# Mutating a minibinder against a bacterial HEAT repeat protein

The target is a bacterial HEAT repeat domain-containing protein.

Target sequence: MMQASRNNLWLSKLTKIDLYQLIEEVKAGNSDAIAKATLFVAHESFGLWHNRARAKLCRHFKNHPPARENCDQMIDAVIQRLIDGRFSEQFIDQLSMAIRLDPKRMHAAAIAALTSEKAYVRRYAEQVIHILNSSSKAQLH

Starting minibinder: MKEEILKSYKSDKVNGKDAKVILLVIEKDGKYDLYSKEDDNAILIMPNMTYEEVIELALDIIKRVGEENIKAIKFIKID

A model of the two together, with the target as the first chain:
Amino acid sequence: MMQASRNNLWLSKLTKIDLYQLIEEVKAGNSDAIAKATLFVAHESFGLWHNRARAKLCRHFKNHPPARENCDQMIDAVIQRLIDGRFSEQFIDQLSMAIRLDPKRMHAAAIAALTSEKAYVRRYAEQVIHILNSSSKAQLH
Amino acid sequence: MKEEILKSYKSDKVNGKDAKVILLVIEKDGKYDLYSKEDDNAILIMPNMTYEEVIELALDIIKRVGEENIKAIKFIKID
């Protein structure tokens, strides 16, 4: 864990061009790219287009889930972002992926987030619960 | 506290000319959406908030991102 945190400096050096190449390699099914993209989605990094690239990767992984271990890493991060209120551009795409991949964990996370001291966290937790209910209804119809 | 936020982010000197992020608070029908704009595109962060919620979120984003990276906060009402 400590060693992985020290290695995250390279994630912040990823440029817009690097991120587009990563996304294309992931879409092509490259296993090394999928591992790299998992780390990128699951860890914090800051830079031009980083949150937009996370959103694109999450939209892809929602429909093409990687191995369970990769999914769990990303879901853990999305849960922590929800609880902490670390919302970003297109955060809804991260939530949509996590809800699709593990709706039970996301429901539990949303319930926990309802007790947040931050009003905007509580509001987003309500939206997650609404999304879970709406997905259930849409699936039936 | 709201006016203090607005005063803090109206000065070019405080935010510097190299800051590139603009936070957009869009009000329509008494509800508030928060966007960020870093280039030509404004991208939604979170919709359908109360005024108090959007101010709290914007403040926390500024703290997390760093004041030196925020060029401006703009409030726009759409009728």
């Amino acid at each position: 864990m400590m060693q992985a945190s020290r290695n995250n400096l390279w994630l912040s050096k990823l440029t817009k061009i690097d991120l587009y190449q990563l996304i294309e390699e992931v879409k092509a099914g490259n296993s090394d790219a999928i591992a790299k993209a998992t780390l990128f989605v699951a860890h914090e990094s800051f830079g031009l287009w980083h949150n937009r690239a996370r959103a694109k990767l999450c939209r892809h992984f929602k429909n093409h889930p990687p191995a369970r271990e990769n999914c769990d890493q990303m879901i853990d991060a999305v849960i922590q972002r929800l609880i902490d209120g670390r919302f970003s551009e297109q955060f809804i795409d991260q939530l949509s992926m996590a809800i699709r991949l593990d709706p039970k964990r996301m429901h539990a996370a949303a319930i926990a987030a309802l007790t947040s001291e931050k009003a905007y966290v509580r509001r987003y937790a309500e939206q997650v619960i609404h999304i879970l209910n709406s997905s259930s209804k849409a699936q039936l119809h | 506290m709201k006016e203090e936020i607005l005063k803090s982010y109206k000065s070019d000197k405080v935010n510097g000319k190299d800051a590139k992020v603009i936070l957009l608070v869009i009000e329509k029908d008494g509800k508030y959406d928060l966007y960020s704009k870093e280039d030509d595109n404004a991208i939604l962060i979170m919709p359908n908030m109360t005024y108090e919620e959007v101010i709290e979120l914007a403040l926390d984003i500024i703290k997390r991102v760093g004041e030196e990276n925020i060029k401006a906060i703009k409030f726009i009402k759409i009728d």

All structures here are computed, so every effect on binding is a prediction rather than a measurement.

## S36K/D60W/R64I

Q: What does S36K/D60W/R64I do to the starting design?

A: The mutant scores far below it. Originally, binder Ser36 hydrogen-bonds to target Glu89, Asp60 bonds to target Lys118 and Tyr120, and Arg64 reaches the backbone of target Phe87. The mutant cannot be placed reliably, so the loss of these polar links is only a likely explanation.

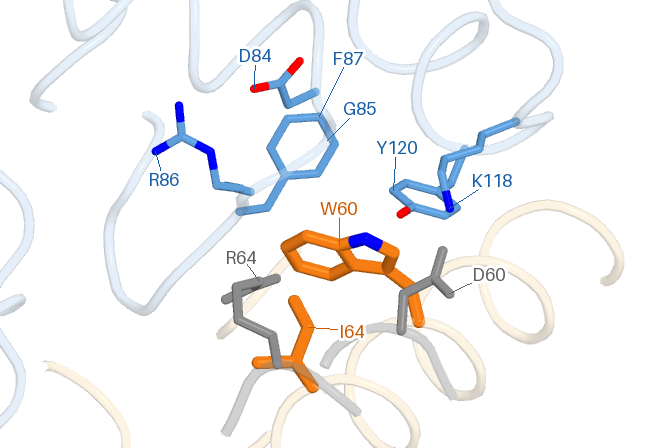
D60W/R64I overlaid on the earlier pose near target Arg86, Phe87, Lys118 and Tyr120, with old side chains gray, new ones orange and target residues blue. Here and below, any dashes link polar atoms that lie close in one sampled model; only those that persist from model to model count as bonds in the text.

## E38D/L57P

Q: How does E38D/L57P compare?

A: It ranks far lower than the start. Binder Glu38 lies near the like-charged target Glu89, while Leu57, in helix 2, rests against target Tyr120. No dependable complex emerges, but proline lacks a backbone NH and may distort that helix.

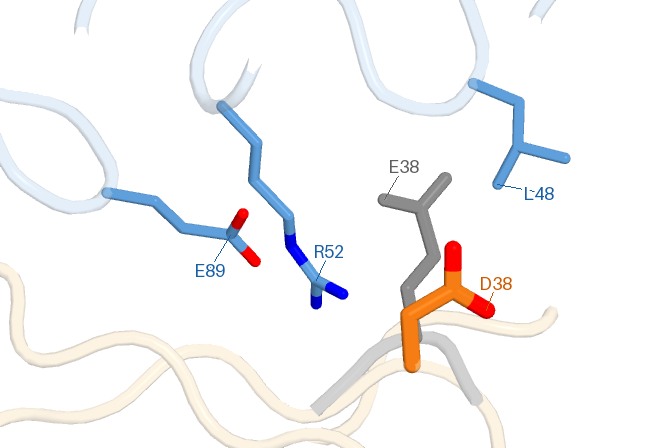
E38D on the earlier pose, beside target Leu48, Arg52 and Glu89.

## D39Y/I43E/D60V

Q: What follows from D39Y/I43E/D60V?

A: The combination is predicted to be damaging. Binder Val60 touches target Phe87 and Tyr120 but cannot make aspartate's polar bonds. Binder Glu43 hydrogen-bonds to target Gln90, yet gives up isoleucine's packing against Arg52 and Glu89. Neither residue at position 39 makes a lasting contact. The binder also shifts, breaking the backbone bond from its Leu44 to target Gln90.

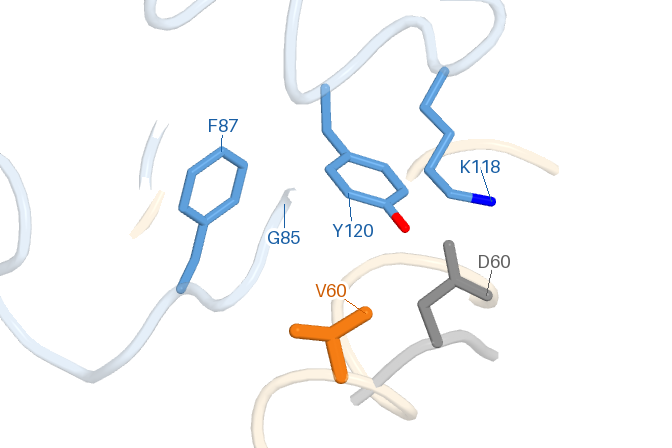
D60V with target Gly85, Phe87, Lys118 and Tyr120.

## L44R/I45W/E56Q

Q: Where does L44R/I45W/E56Q land?

A: It scores below the start. Binder Trp45 still lies against target Phe87 and Ser88, but Arg44 loses the backbone bond to target Gln90. Binder Gln56 retains target Tyr120 while letting go of Lys118 and the Ala119 backbone. Either loss could contribute.

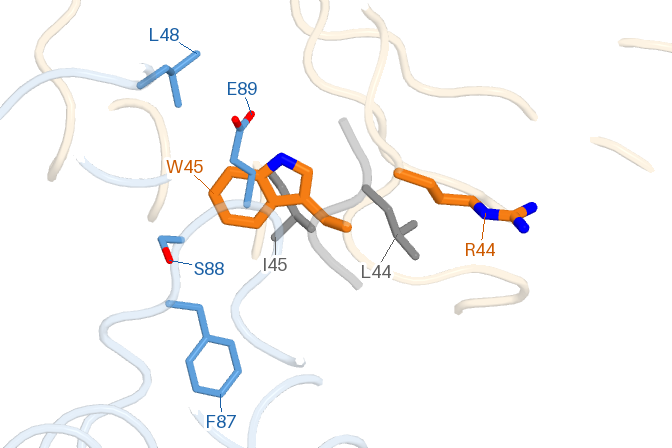
L44R/I45W near target Leu48, Phe87, Ser88 and Glu89.

## D39S/L44K/L57F

Q: What should we expect of D39S/L44K/L57F?

A: It is predicted to be severely damaging. Phenylalanine may be too bulky where binder Leu57 meets target Tyr120, but position 44, whose backbone pairs with target Gln90, changes too, as does loop position 39. Without a trustworthy pose, the cause stays open.

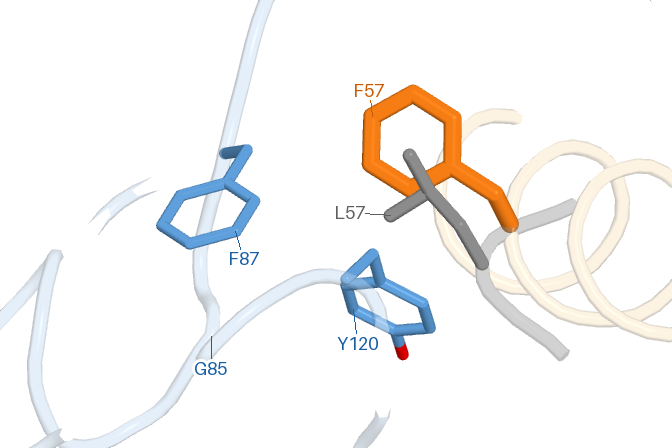
L57F with target Gly85, Phe87 and Tyr120.

## E56D/L57K

Q: How does the binder respond to E56D/L57K?

A: This mutant ranks far lower, and its placement is uncertain. Aspartate shortens the reach of binder Glu56 toward the target Ala119 backbone, while lysine puts a charge where binder Leu57 covered target Tyr120. Both could plausibly unsettle helix 2's grip.

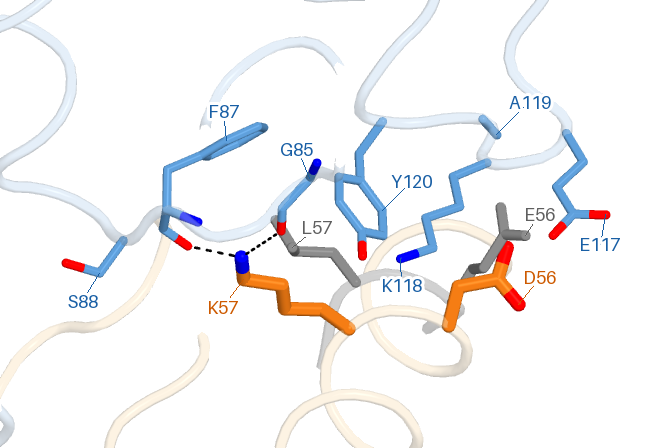
E56D/L57K near target Phe87, Lys118, Ala119 and Tyr120.

## I45S/E56F

Q: And I45S/E56F?

A: It scores far below the start, which remains the current lead. Serine removes much of the nonpolar surface that binder Ile45 offers target Phe87, and phenylalanine cannot reproduce Glu56's hydrogen bond to target Ala119. These are inferences, since the model settles on no clear arrangement.

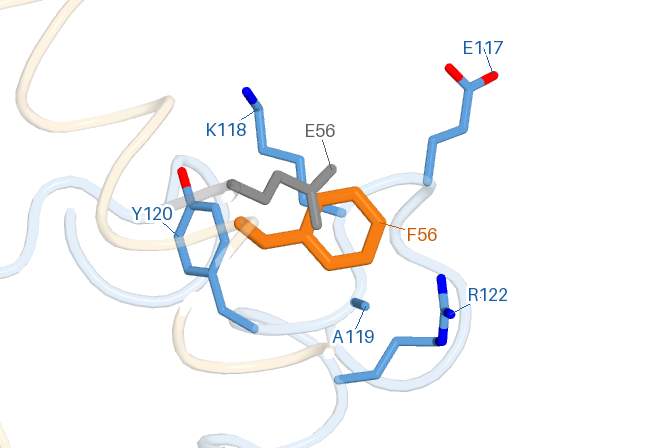
E56F on the earlier pose, near target Lys118, Ala119 and Tyr120.

## V21K/E56N

Q: What comes of V21K/E56N?

A: It ranks higher and becomes the current lead. Binder Val21, in strand 1, had no regular partner, whereas Lys21 forms a salt bridge with target Glu89. Binder Asn56 merely grazes target Tyr120, and Asp60 loses its bridge to target Lys118. The new charge pair probably outweighs those losses, although neither mutation is tested alone.

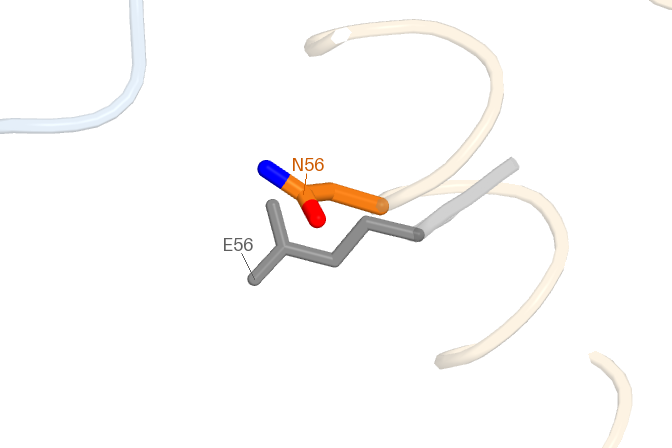
E56N, with the old binder overlaid on the new pose and no target residue near enough to draw.

## I43K/N56E

Q: Starting from that lead, how does I43K/N56E fare?

A: It scores above the current lead and replaces it. Restored binder Glu56 again lies against target Lys118 and Tyr120, while Lys43 keeps isoleucine's contacts with target Arg52, Glu89 and Gln90. Binder Ile45 regains target Phe87, and the Asn41 backbone bonds to target Arg52. The recovered packing may explain the gain.

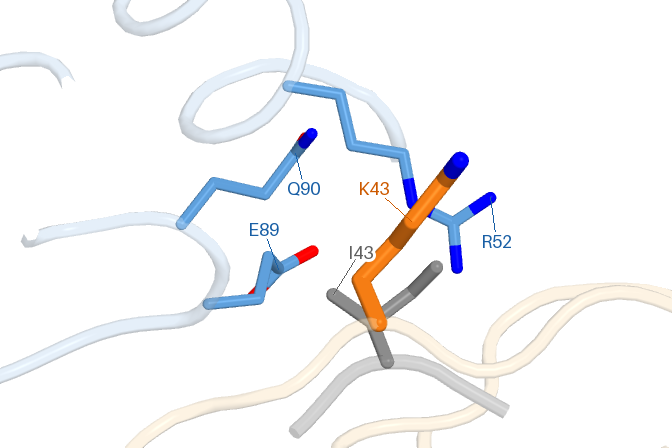
I43K among target Arg52, Glu89 and Gln90.

## A19G/K43D/L44K

Q: What is the effect of A19G/K43D/L44K?

A: It is predicted to be advantageous, and all three mutations carry forward. Binder Asp43 adds a salt bridge to target Arg52 and a hydrogen bond to Gln90, where lysine supplied only packing. Binder Lys44 preserves the backbone pairing with target Gln90, and Gly19 drops alanine's contact with target Leu48. Charge matching at position 43 seems the likeliest contributor, but is not isolated.

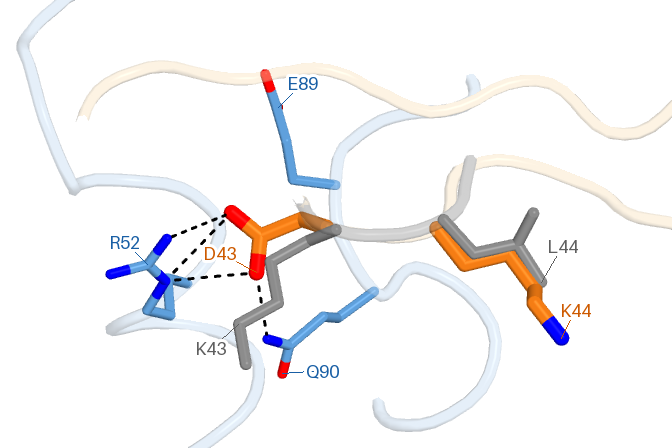
K43D/L44K beside target Arg52, Glu89 and Gln90.

## K21E/K31G/D60S

Q: Where does K21E/K31G/D60S rank?

A: Far lower than the current lead, with no convincing docked structure. Removing binder Lys31 might ease repulsion from target Arg123. However, Glu21 would face the negative target Glu89, and Ser60 cannot keep the salt bridge to target Lys118, so two attractions are presumably lost.

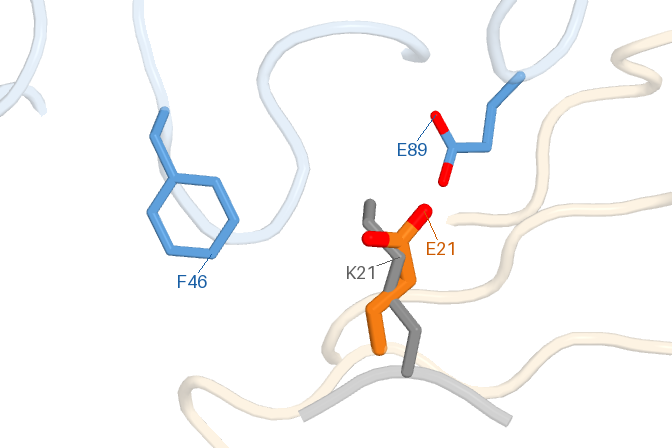
K21E on the earlier pose, with target Phe46 and Glu89.

## E56W/L57F

Q: How do the two aromatic rings of E56W/L57F perform?

A: The mutant scores far below the current lead. Binder Trp56 touches target Tyr120 but lacks glutamate's contacts with Lys118 and Ala119. Binder Leu57 spanned target Phe87 and Tyr120, whereas Phe57 meets only the former. The backbone bond to target Gln90 also goes, suggesting that the bulk disturbs the wider fit.

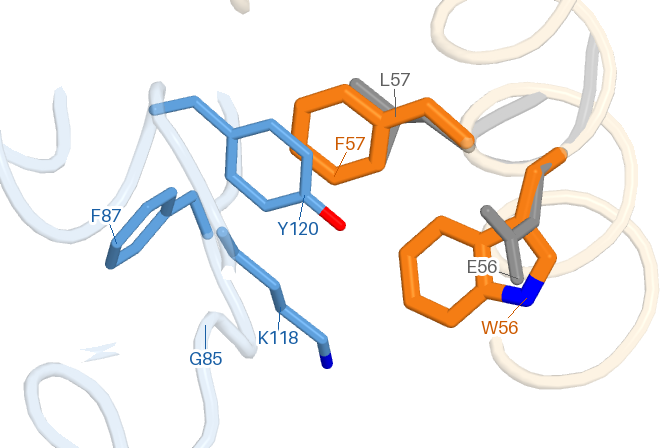
E56W/L57F near target Phe87, Lys118 and Tyr120, with the old binder overlaid on the new pose.

## K21I/D43G/D60E

Q: What happens with K21I/D43G/D60E?

A: It is predicted to be highly damaging. Each mutation removes a salt bridge, to target Glu89, Arg52 and Lys118 respectively. Binder Glu60 keeps its charge yet only rests against target Tyr120, hinting that side-chain length matters there too.

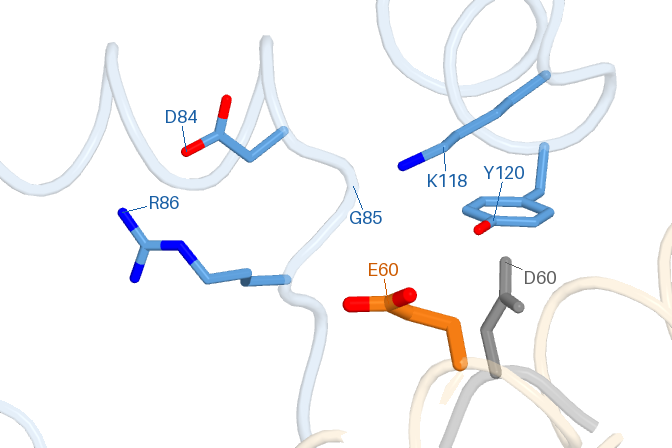
D60E near target Arg86, Lys118 and Tyr120.

## K21I/K44L

Q: How about K21I/K44L?

A: This pair ranks lower than the current lead. Binder Ile21 forfeits the salt bridge to target Glu89, while Leu44 maintains the backbone bond to target Gln90. That points toward position 21, although binder Asp39 also loses a bridge it now makes to target Arg52.

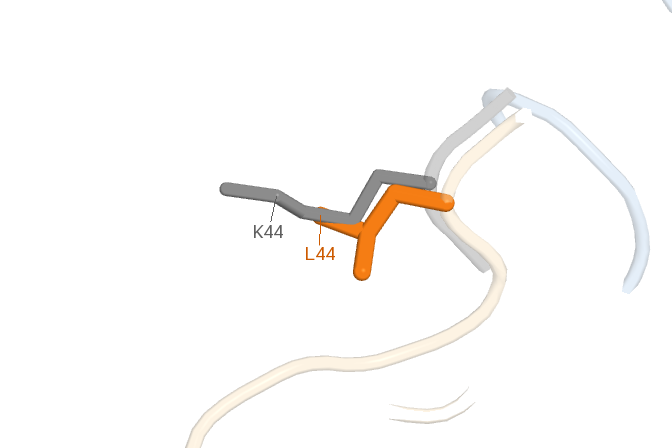
K44L, with no target residue close enough to show.

## D43R/K44Q

Q: What does D43R/K44Q bring?

A: It scores far below the current lead. Binder Gln44 retains the backbone pairing, but Arg43 sets a positive charge beside target Arg52 in place of a salt bridge, and helix 2 sheds contacts. Lysine at position 43 did appear in an earlier lead, but it replaced isoleucine and so had no bridge to lose.

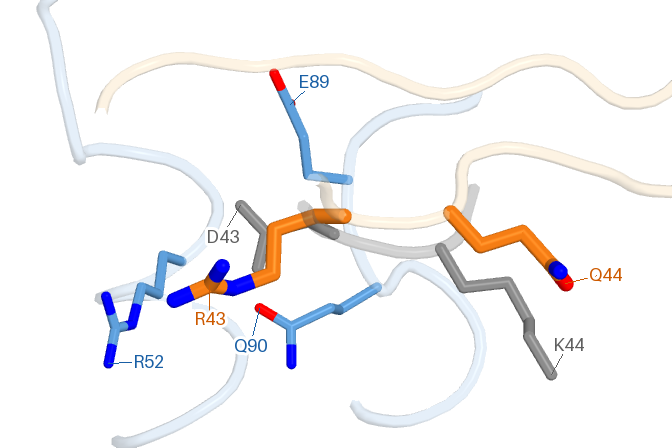
D43R/K44Q with target Arg52, Glu89 and Gln90.

## K10G/E38D/A72S

Q: How does K10G/E38D/A72S turn out?

A: It is predicted to be damaging, so the current lead stays. Binder positions 10 and 72 make no persistent target contact. In the lead, binder Glu38 lies against target Leu48 and bonds to the Trp49 backbone; the shorter Asp38 scarcely reaches either, and the neighboring Asp39 loses its bridge to target Arg52. Reduced reach is a plausible cause.

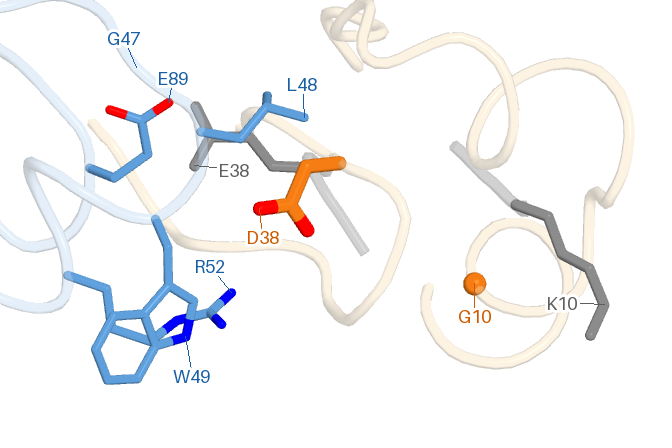
K10G/E38D with target Leu48, Trp49, Arg52 and Glu89.

## What this target wants from a binder

The best design carries A19G/V21K/I43D/L44K, ranks far higher than the start and has a confidently predicted interface.

Final sequence: MKEEILKSYKSDKVNGKDGKKILLVIEKDGKYDLYSKEDDNADKIMPNMTYEEVIELALDIIKRVGEENIKAIKFIKID

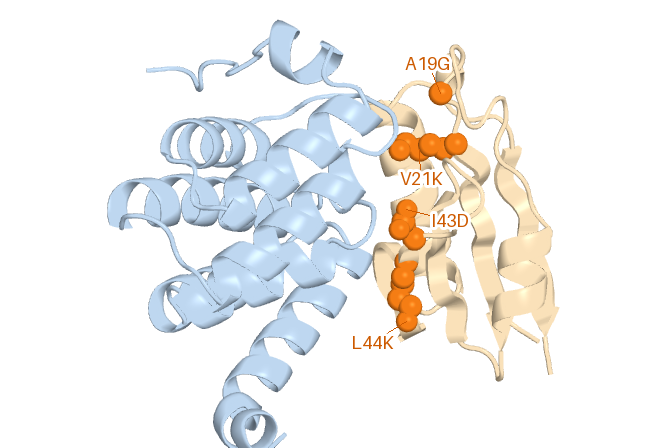
The final complex, with the target pale blue, the binder pale orange and side chains that differ from the start as orange spheres.

The predictions favor complementary charges: binder Lys21 opposite target Glu89, Asp39 and Asp43 opposite target Arg52, Glu53 opposite target Arg123, and Asp60 opposite target Lys118. Glutamate at binder positions 38 and 56 appears to supply the reach needed to hydrogen-bond to the target backbone. Position 44 pairs with target Gln90 through its own backbone, and can do so with several side chains.

Around target Phe87 and Tyr120, the favored designs keep the nonaromatic, hydrophobic binder residues Ile45, Met46 and Leu57. The predictions argue against replacing Leu57, crowding helix 2 with aromatic rings, or removing or reversing the charges at positions 21, 43 and 60. Because every mutant combines mutations, each of these preferences remains an inference.